# Shaping a minibinder against a BrnT family toxin

The site on this bacterial BrnT family toxin poses a problem of mixed chemistry. Aromatic and aliphatic side chains lie beside acidic ones, and the main chain offers polar groups of its own. A binder has to cover the greasy patches without leaving charges or hydrogen-bonding groups buried and unpaired.

Target sequence: MLIERLIWDTWNRDHIAQHDVTPEEVEQVISNEYVFFPSYKGRVVVIGLTDTGRALHITLATHGVETYYVVTARVADRKERAYYQKYKDEQQEVSV

Starting binder, a helical protein of 89 residues: SADRERFESILGRARDPKARAFMQLMFDRLEAGEGASVDYYYKLMQIVGDPRRFREMLASLPPEQAAVYREFVHFMNDALTRKAAEAAQ

Predicted complex (target, then binder):
Amino acid sequence: MLIERLIWDTWNRDHIAQHDVTPEEVEQVISNEYVFFPSYKGRVVVIGLTDTGRALHITLATHGVETYYVVTARVADRKERAYYQKYKDEQQEVSV
Amino acid sequence: SADRERFESILGRARDPKARAFMQLMFDRLEAGEGASVDYYYKLMQIVGDPRRFREMLASLPPEQAAVYREFVHFMNDALTRKAAEAAQ
Repeated sequence: MLIERLIWDTWNRDHIAQHDVTPEEVEQVISNEYVFFPSYKGRVVVIGLTDTGRALHITLATHGVETYYVVTARVADRKERAYYQKYKDEQQEVSV
Repeated sequence: SADRERFESILGRARDPKARAFMQLMFDRLEAGEGASVDYYYKLMQIVGDPRRFREMLASLPPEQAAVYREFVHFMNDALTRKAAEAAQ
């Protein structure tokens, strides 16, 4: 999954601020190695680390070609961090 | 099958040997996974959709071949999402 652009507005900036998450932290996760999963109602979940190592769980809605609206973002819980560790190593598996 | 027909159409338009080899391997793994767990399909998603590999492959290809590769990745993501949903039932 490729994410070229995130869509921000006043609503979603204020919403994630309630979870002590900044748009800068979300952009950092997207710029690093992240894992992703299909989610409820055609949304996508992203789990990854900020530049400081803070693990985030981010919910995205498709907004265009490789462009997503940030629905919400919060600190990843223990199970979600385990998911990140489990699946990040699969991204490096190539046998061609 | 519809997935195989669509894959063969995409592969037939890919000219780069490295891209063709990766596409064939990923599709072979999709087919080999019939009846597999959600975990199998989620693992394959992470490989096919890995942002670093995706960007690197696109940068190595002429624009028209990059478009074929994007079509492949989108096709695989749709197919893997369907298979994962079926496995969860």

Every complex described here is a computed model, and every outcome is a prediction rather than a measurement.

At the start, the binder's helix 3 lies against the target's Phe36, Phe37, Pro38 and Tyr87. Helix 4 meets target Leu2, Glu33 and Tyr34, while helix 5 reaches target Glu66 and Pro38. Each step makes one substitution in the incumbent, the best design so far, and is judged against it. Substituted positions always belong to the binder.

## Step 1: Position 55, helix 4

Arg55→Tyr is strongly disfavored by the calculation. The arginine rests against target Leu2, and the variant has no reliable docked arrangement. A rigid ring may fit poorly where a flexible, charged chain sat, although the Leu2 contact alone does not explain so large an effect. Arg55 stays.

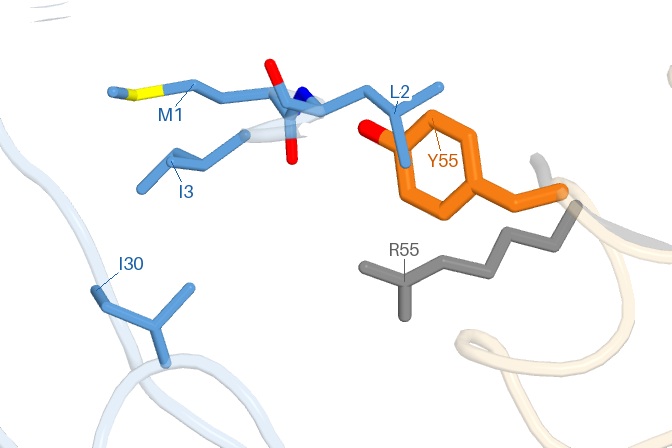
Arg55→Tyr overlaid on the incumbent's pose near target Met1, Leu2 and Ile30, with the old side chain gray, the new one orange and target residues blue. Dashes in these pictures mark polar contacts in a single prediction; the text follows the consensus of the predictions, so the two can differ.

## Step 2: Position 70, helix 5

With Arg70→Glu, predicted binding is much weaker. Arg70 forms a salt bridge with target Glu66, and after the charge reversal the model cannot place the binder with confidence. The likely cause is the loss of that pairing, perhaps worsened by repulsion between carboxylates. The incumbent is unchanged.

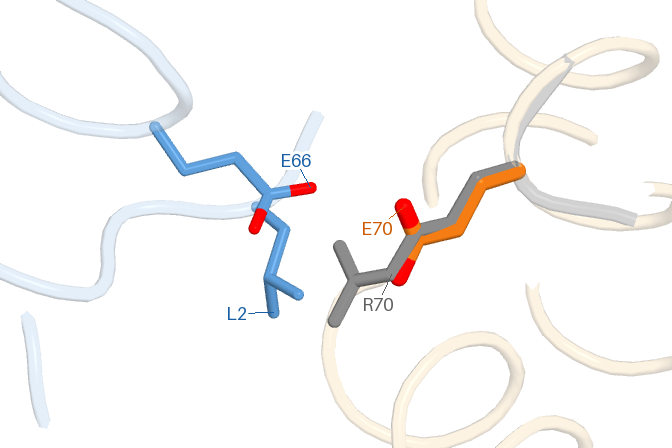
Arg70→Glu laid onto the incumbent's pose, beside target Leu2 and Glu66.

## Step 3: Position 52, helix 4

Arg52→Leu is predicted to be harmless, though no improvement. Arginine both touches target Glu33 and forms a salt bridge with it; leucine keeps only the nonpolar contact. Elsewhere, binder Phe22 picks up target Val94. The bridge appears dispensable, perhaps because water competes for these charges. Arg52 is retained.

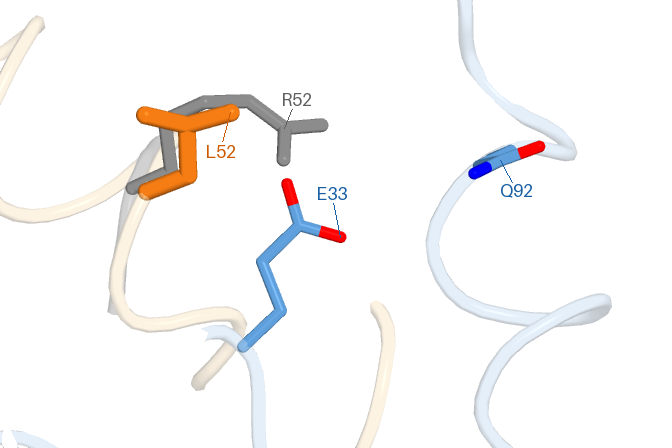
Arg52→Leu with target Glu33 and Gln92.

## Step 4: Position 50, the loop before helix 4

The Asp50→Gly variant is expected to be a far weaker binder. Asp50 leans on target Gln91 and sits near the like charge of target Glu33, so removing it might seem attractive, yet no dependable complex emerges. Glycine gives up the Gln91 contact and may loosen the turn, since aspartate often caps the start of a helix. Asp50 remains.

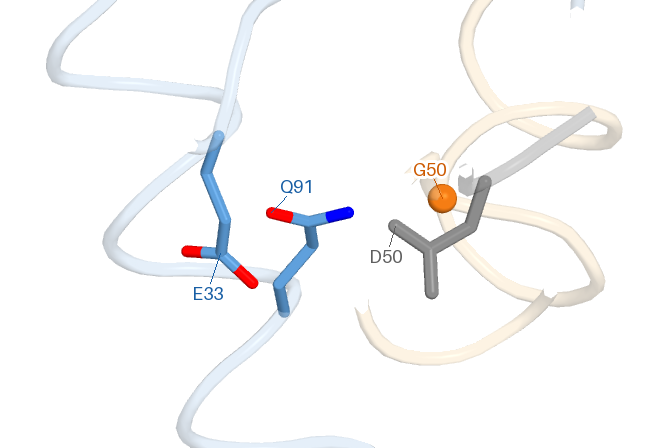
Asp50→Gly near target Glu33 and Gln91.

## Step 5: Position 42, helix 3

Tyr42→Glu is predicted to diminish binding sharply. The tyrosine nestles against target Phe37, Pro38 and Tyr87, whereas the variant's placement is uncertain. Aromatic rings pair well with proline and with each other, and a carboxylate is probably a poor partner for such a surface. The substitution is dropped.

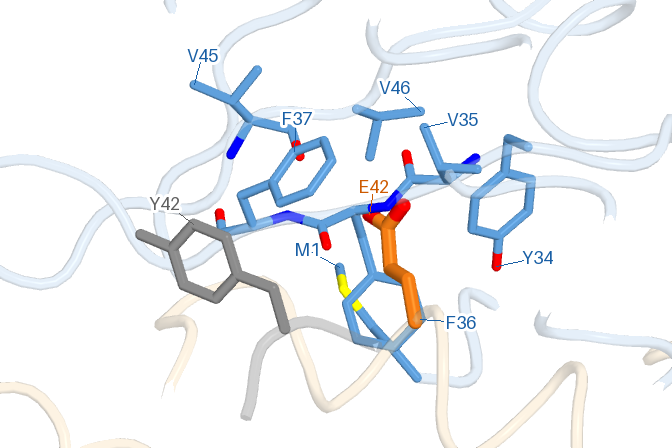
Tyr42→Glu superimposed on the incumbent's pose, with target Tyr34, Val35, Phe36 and Phe37.

## Step 6: Position 46, helix 3

The calculation heavily disfavors Gln46→Leu. Glutamine hydrogen-bonds to the backbone of target Phe36 while lying against that residue and target Tyr87 and Gln91. With leucine, no trustworthy pose is found. Despite the aromatic surroundings, a hydrocarbon side chain may fail because it leaves that backbone group without a partner. Gln46 stays in place.

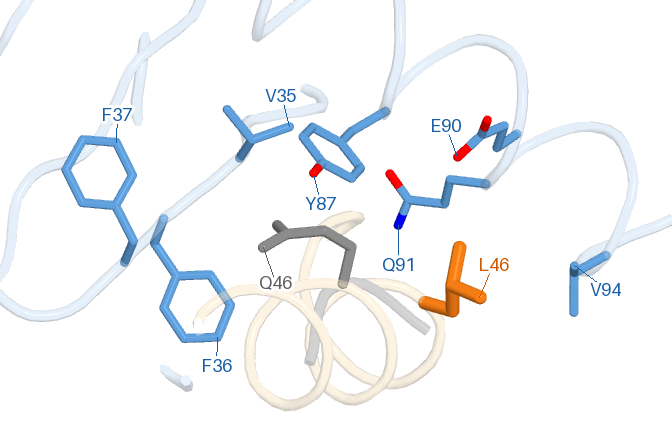
Gln46→Leu among target Phe36, Tyr87 and Gln91.

## Step 7: Position 42, helix 3

Predicted binding is weaker with Tyr42→Gln. The tyrosine's contacts with target Phe37, Pro38 and Tyr87 again give way to an uncertain docking. The penalty is milder than with glutamate, which suggests that charge adds to the harm but that losing the ring is costly in itself. The incumbent stands.

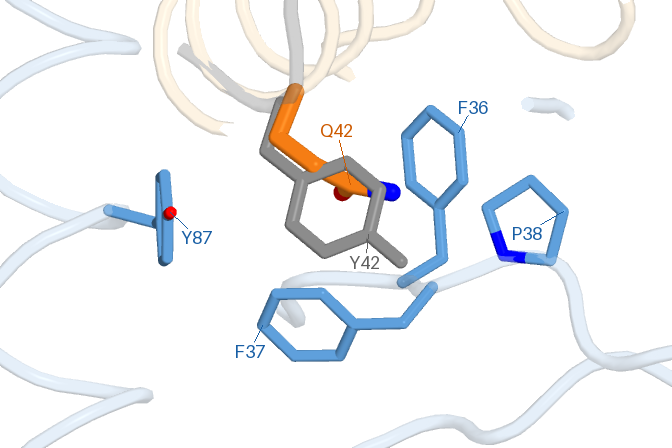
Tyr42→Gln beside target Phe37, Pro38 and Tyr87.

## Step 8: Position 53, helix 4

Arg53→Glu is predicted to be very harmful. Arg53 only grazes target Gln91 and Val94, yet the variant has no well-defined bound position. Direct contacts do not account for this. One possibility is that a negative charge is unwelcome near both binder Asp50 and the target's acidic C-terminal stretch. Arg53 is kept.

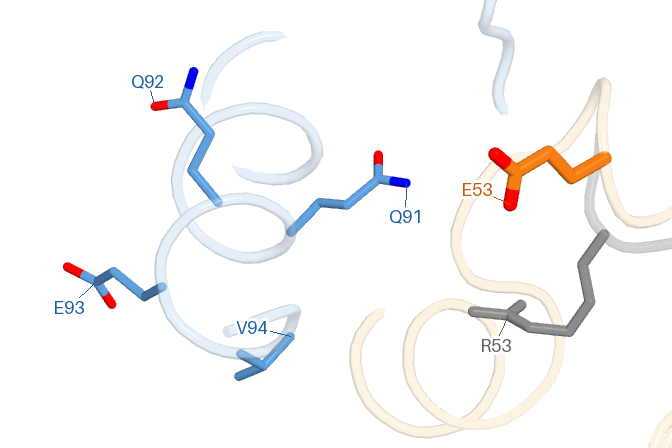
Arg53→Glu near target Gln91, Gln92, Glu93 and Val94.

## Step 9: Position 42, helix 3

Tyr42→His is disfavored by the calculation, and the model cannot settle on how the variant docks. Histidine is aromatic, but smaller and more polar than tyrosine. Taken with the glutamate and glutamine results, this suggests that target Phe37, Pro38 and Tyr87 need a broad, mostly nonpolar face. Tyr42 remains.

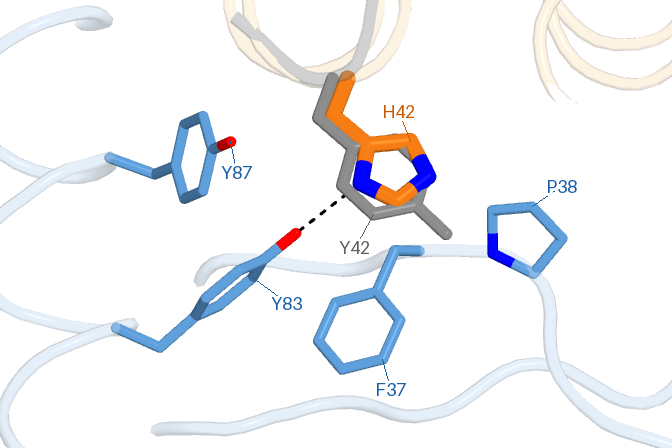
Tyr42→His with target Phe37, Pro38, Tyr83 and Tyr87.

## Step 10: Position 54, helix 4

Phe54→Tyr leaves predicted binding about the same. Phenylalanine touches target Leu2; tyrosine keeps that contact, adds target Met1 and hydrogen-bonds to target Glu66. Binder Phe22 also reaches target Val94. Extra contacts need not pay off, and the new bond may only offset the cost of taking polar groups out of water. The substitution is not adopted.

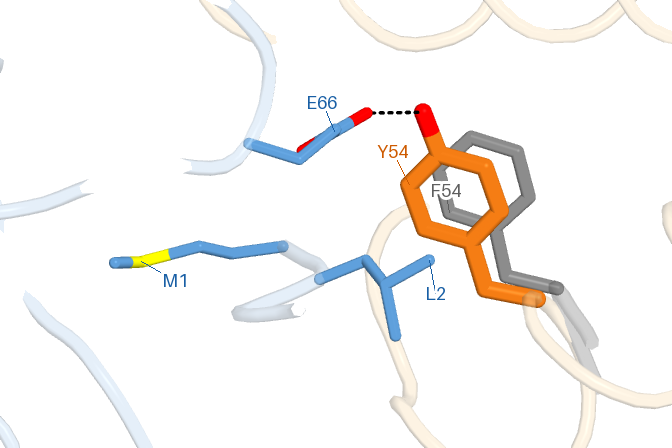
Phe54→Tyr next to target Met1, Leu2 and Glu66.

## Step 11: Position 21, helix 2

Ala21→Gln is predicted to be neutral. Neither side chain makes a lasting contact with the target, which probably explains the tolerance. Binder Asp50 is no longer close to target Glu33 in this model, but that brings no evident benefit. Ala21 stays.

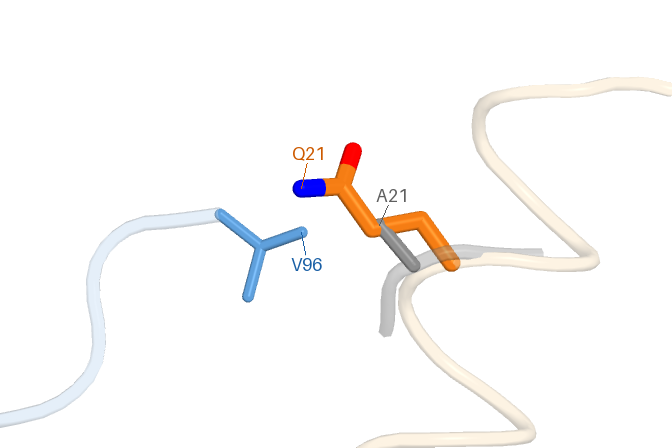
Ala21→Gln with target Val96.

## Step 12: Position 46, helix 3

Gln46→Asn is predicted to boost binding greatly. Asparagine keeps the hydrogen bond to the backbone of target Phe36 and the packing on target Phe36 and Tyr87. It adds contact with target Val35, and a main-chain hydrogen bond to target Gln91 replaces the packing there.

The same amide on a shorter stem plausibly lets the helix sit more snugly. Binder Asp50 also loses its proximity to target Glu33, though that change brought nothing in step 11. This variant becomes the incumbent.

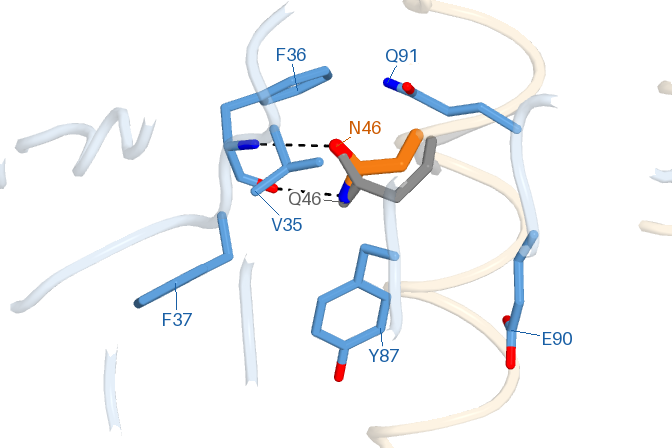
Gln46→Asn among target Val35, Phe36, Tyr87 and Gln91.

## Step 13: Position 70, helix 5

Arg70→Val gives much weaker predicted binding. In the new incumbent, Arg70 forms salt bridges with target Glu4 and Glu66. Valine can make neither, and its complex is poorly determined. Since a neutral replacement fares badly too, repulsion is unlikely to be the whole story of step 2: the long, positive side chain itself seems to matter. Arg70 is retained.

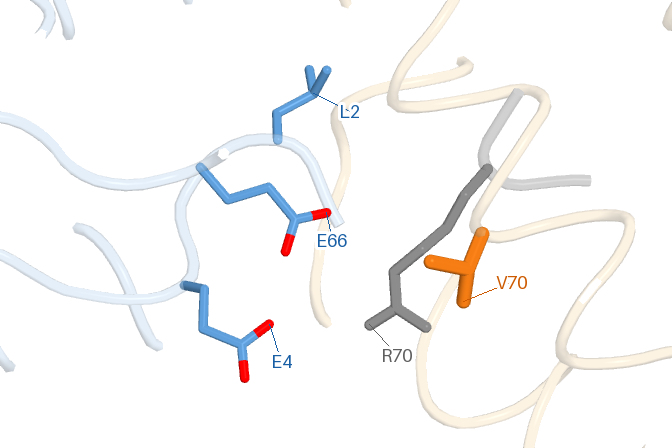
Arg70→Val facing target Leu2, Glu4 and Glu66.

## Step 14: Position 46, helix 3

Asn46→Ile is strongly disfavored by the calculation. Asparagine's fit against target Val35, Phe36 and Tyr87 is replaced by no convincing arrangement. Like leucine, isoleucine has no side-chain group that can bond to the Phe36 backbone, which probably outweighs any hydrophobic gain. The incumbent holds.

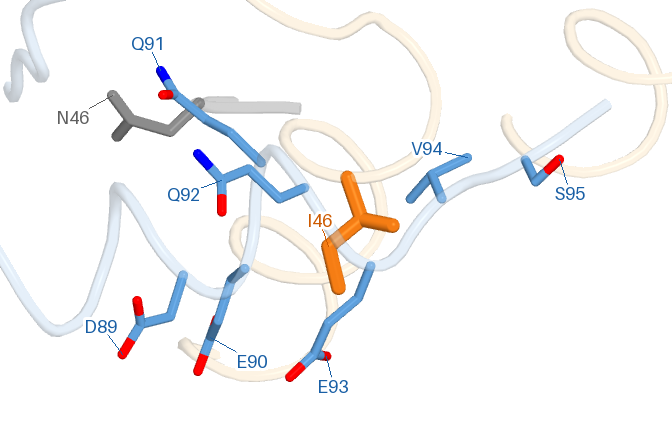
Asn46→Ile overlaid on the incumbent's pose, with target Glu90, Gln91, Gln92 and Val94.

## Step 15: Position 46, helix 3

The Asn46→Thr variant is expected to be a much weaker binder, and its docking is unreliable. Threonine can form hydrogen bonds, but its hydroxyl sits close to the main chain on a branched carbon. It may be unable to reach the backbone of target Phe36 as the amide does. Asn46 stays.

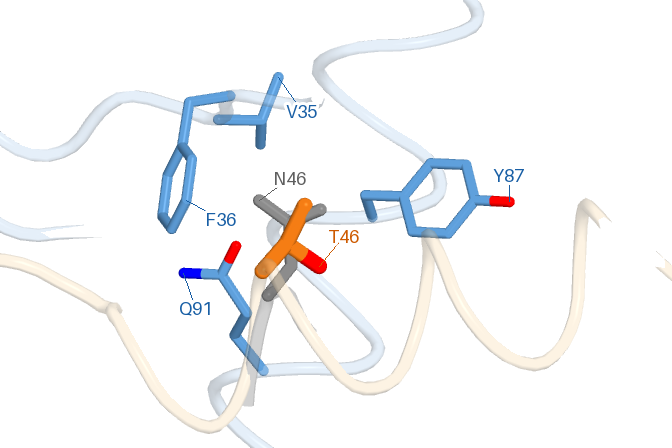
Asn46→Thr near target Val35, Phe36, Tyr87 and Gln91.

## Step 16: Position 43, helix 3

With Lys43→Gln, predicted binding is essentially unchanged. Both side chains lie along target Tyr87 and Glu90, but glutamine gives up lysine's salt bridge to Glu90. Binder His74 also loses its hydrogen bond and packing with target Glu66. Covering this surface seems to count for more than carrying a charge. Lys43 is kept.

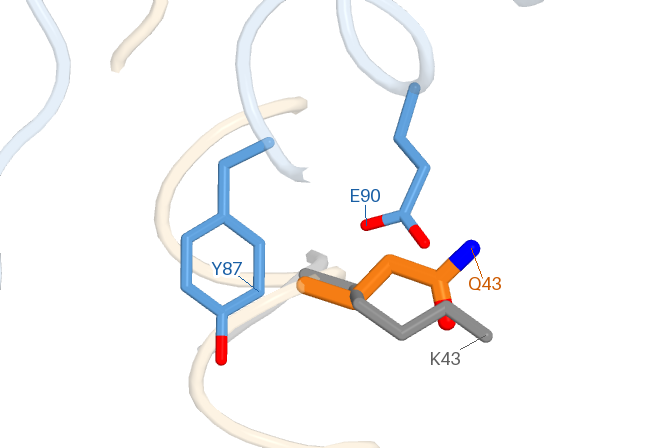
Lys43→Gln against target Tyr87 and Glu90.

## Step 17: Position 46, helix 3

Asn46→Asp is predicted to be severely harmful, leaving the bound position in doubt. Aspartate has nearly the shape of asparagine, but trades the amide's hydrogen-bond donor for a negative charge. A reasonable inference is that Asn46 donates to the backbone carbonyl of target Phe36, which a carboxylate cannot do. The substitution is discarded.

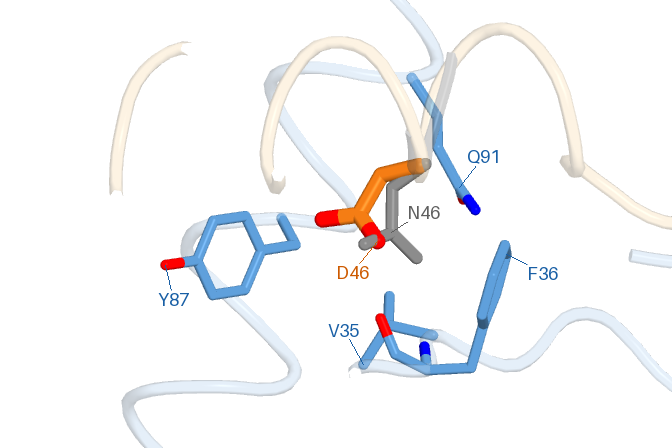
Asn46→Asp laid onto the incumbent's pose, beside target Val35, Phe36, Tyr87 and Gln91.

## Step 18: Position 77, helix 5

Asn77→Thr is favored by the calculation. Both residues merely brush target Phe36, so the contacts do not explain the gain. Threonine's methyl group might suit the aromatic neighbor or the binder's own packing, but this is conjecture. The variant, carrying Asn46 and Thr77, becomes the incumbent.

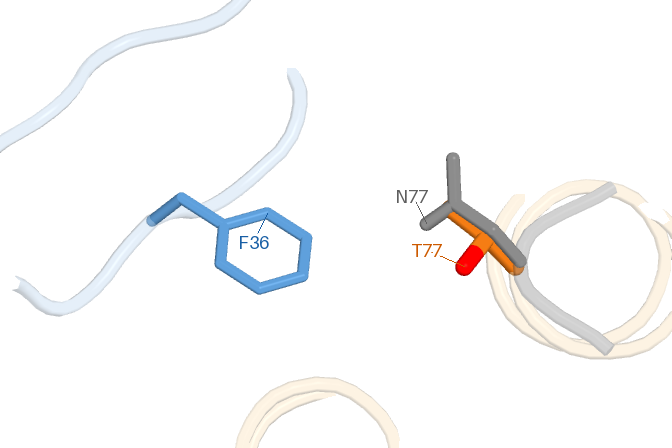
Asn77→Thr with target Phe36.

## Step 19: Position 54, helix 4

Predicted binding is stronger with Phe54→Leu. Leucine packs against target Met1 and Leu2, as phenylalanine does in the incumbent. New contacts appear nearby: binder Pro51 with target Glu33, binder Arg55 with target Ser31, and binder Arg70 with target Leu2. Tyrosine kept the ring and brought no gain, so the smaller side chain may be letting the surfaces settle closer. Leu54 is carried forward.

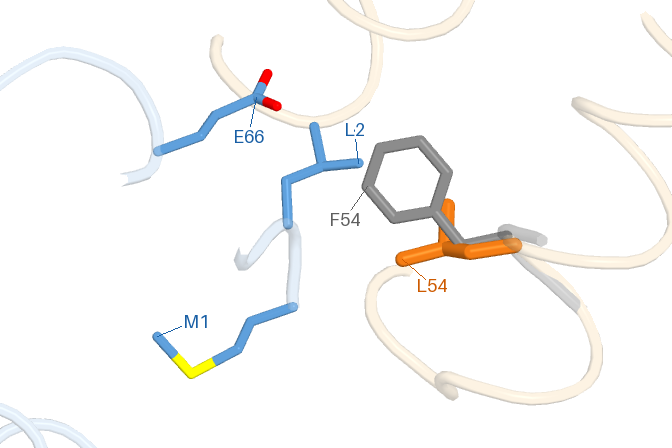
Phe54→Leu next to target Met1, Leu2 and Glu66.

## The resulting design

The best design overall combines Gln46→Asn, Asn77→Thr and Phe54→Leu. It is expected to be a far stronger binder than the starting design, and its interface is modeled with confidence.

Final sequence: SADRERFESILGRARDPKARAFMQLMFDRLEAGEGASVDYYYKLMNIVGDPRRLREMLASLPPEQAAVYREFVHFMTDALTRKAAEAAQ

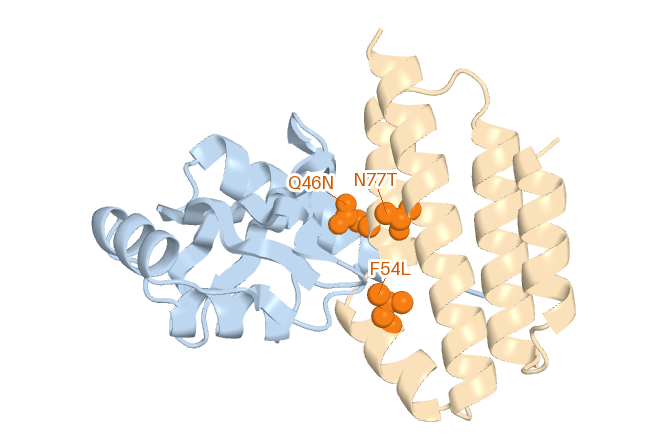
The whole final complex, with the target pale blue, the binder pale orange and the side chains that differ from the start as orange spheres.

## What this target wants from a binder

On helix 3, the predictions favor a large aromatic side chain at position 42, with tyrosine covering target Phe37, Pro38 and Tyr87. At position 46 they favor a short, neutral amide that bonds to the backbone of target Phe36. Asparagine does best there, well ahead of glutamine.

Around the target's N-terminus, they favor leucine at position 54, against Met1 and Leu2, and arginine at position 70, paired with the target's Glu4 and Glu66. Arg55 is also worth keeping: in the final model it hydrogen-bonds to the backbone of target Ile30, Ser31 and Asn32. Asp50, Arg53 and Thr77 are preferred over the alternatives tried, for less certain reasons. The salt bridges from positions 43 and 52 each appear optional, and position 21 tolerates glutamine.

The predictions argue against smaller polar residues at position 42; leucine, isoleucine, threonine or aspartate at 46; glycine at 50; glutamate at 53; tyrosine at 55; and loss of the positive charge at 70. Above all, they favor side chains whose length and hydrogen-bonding role match the target groups they face.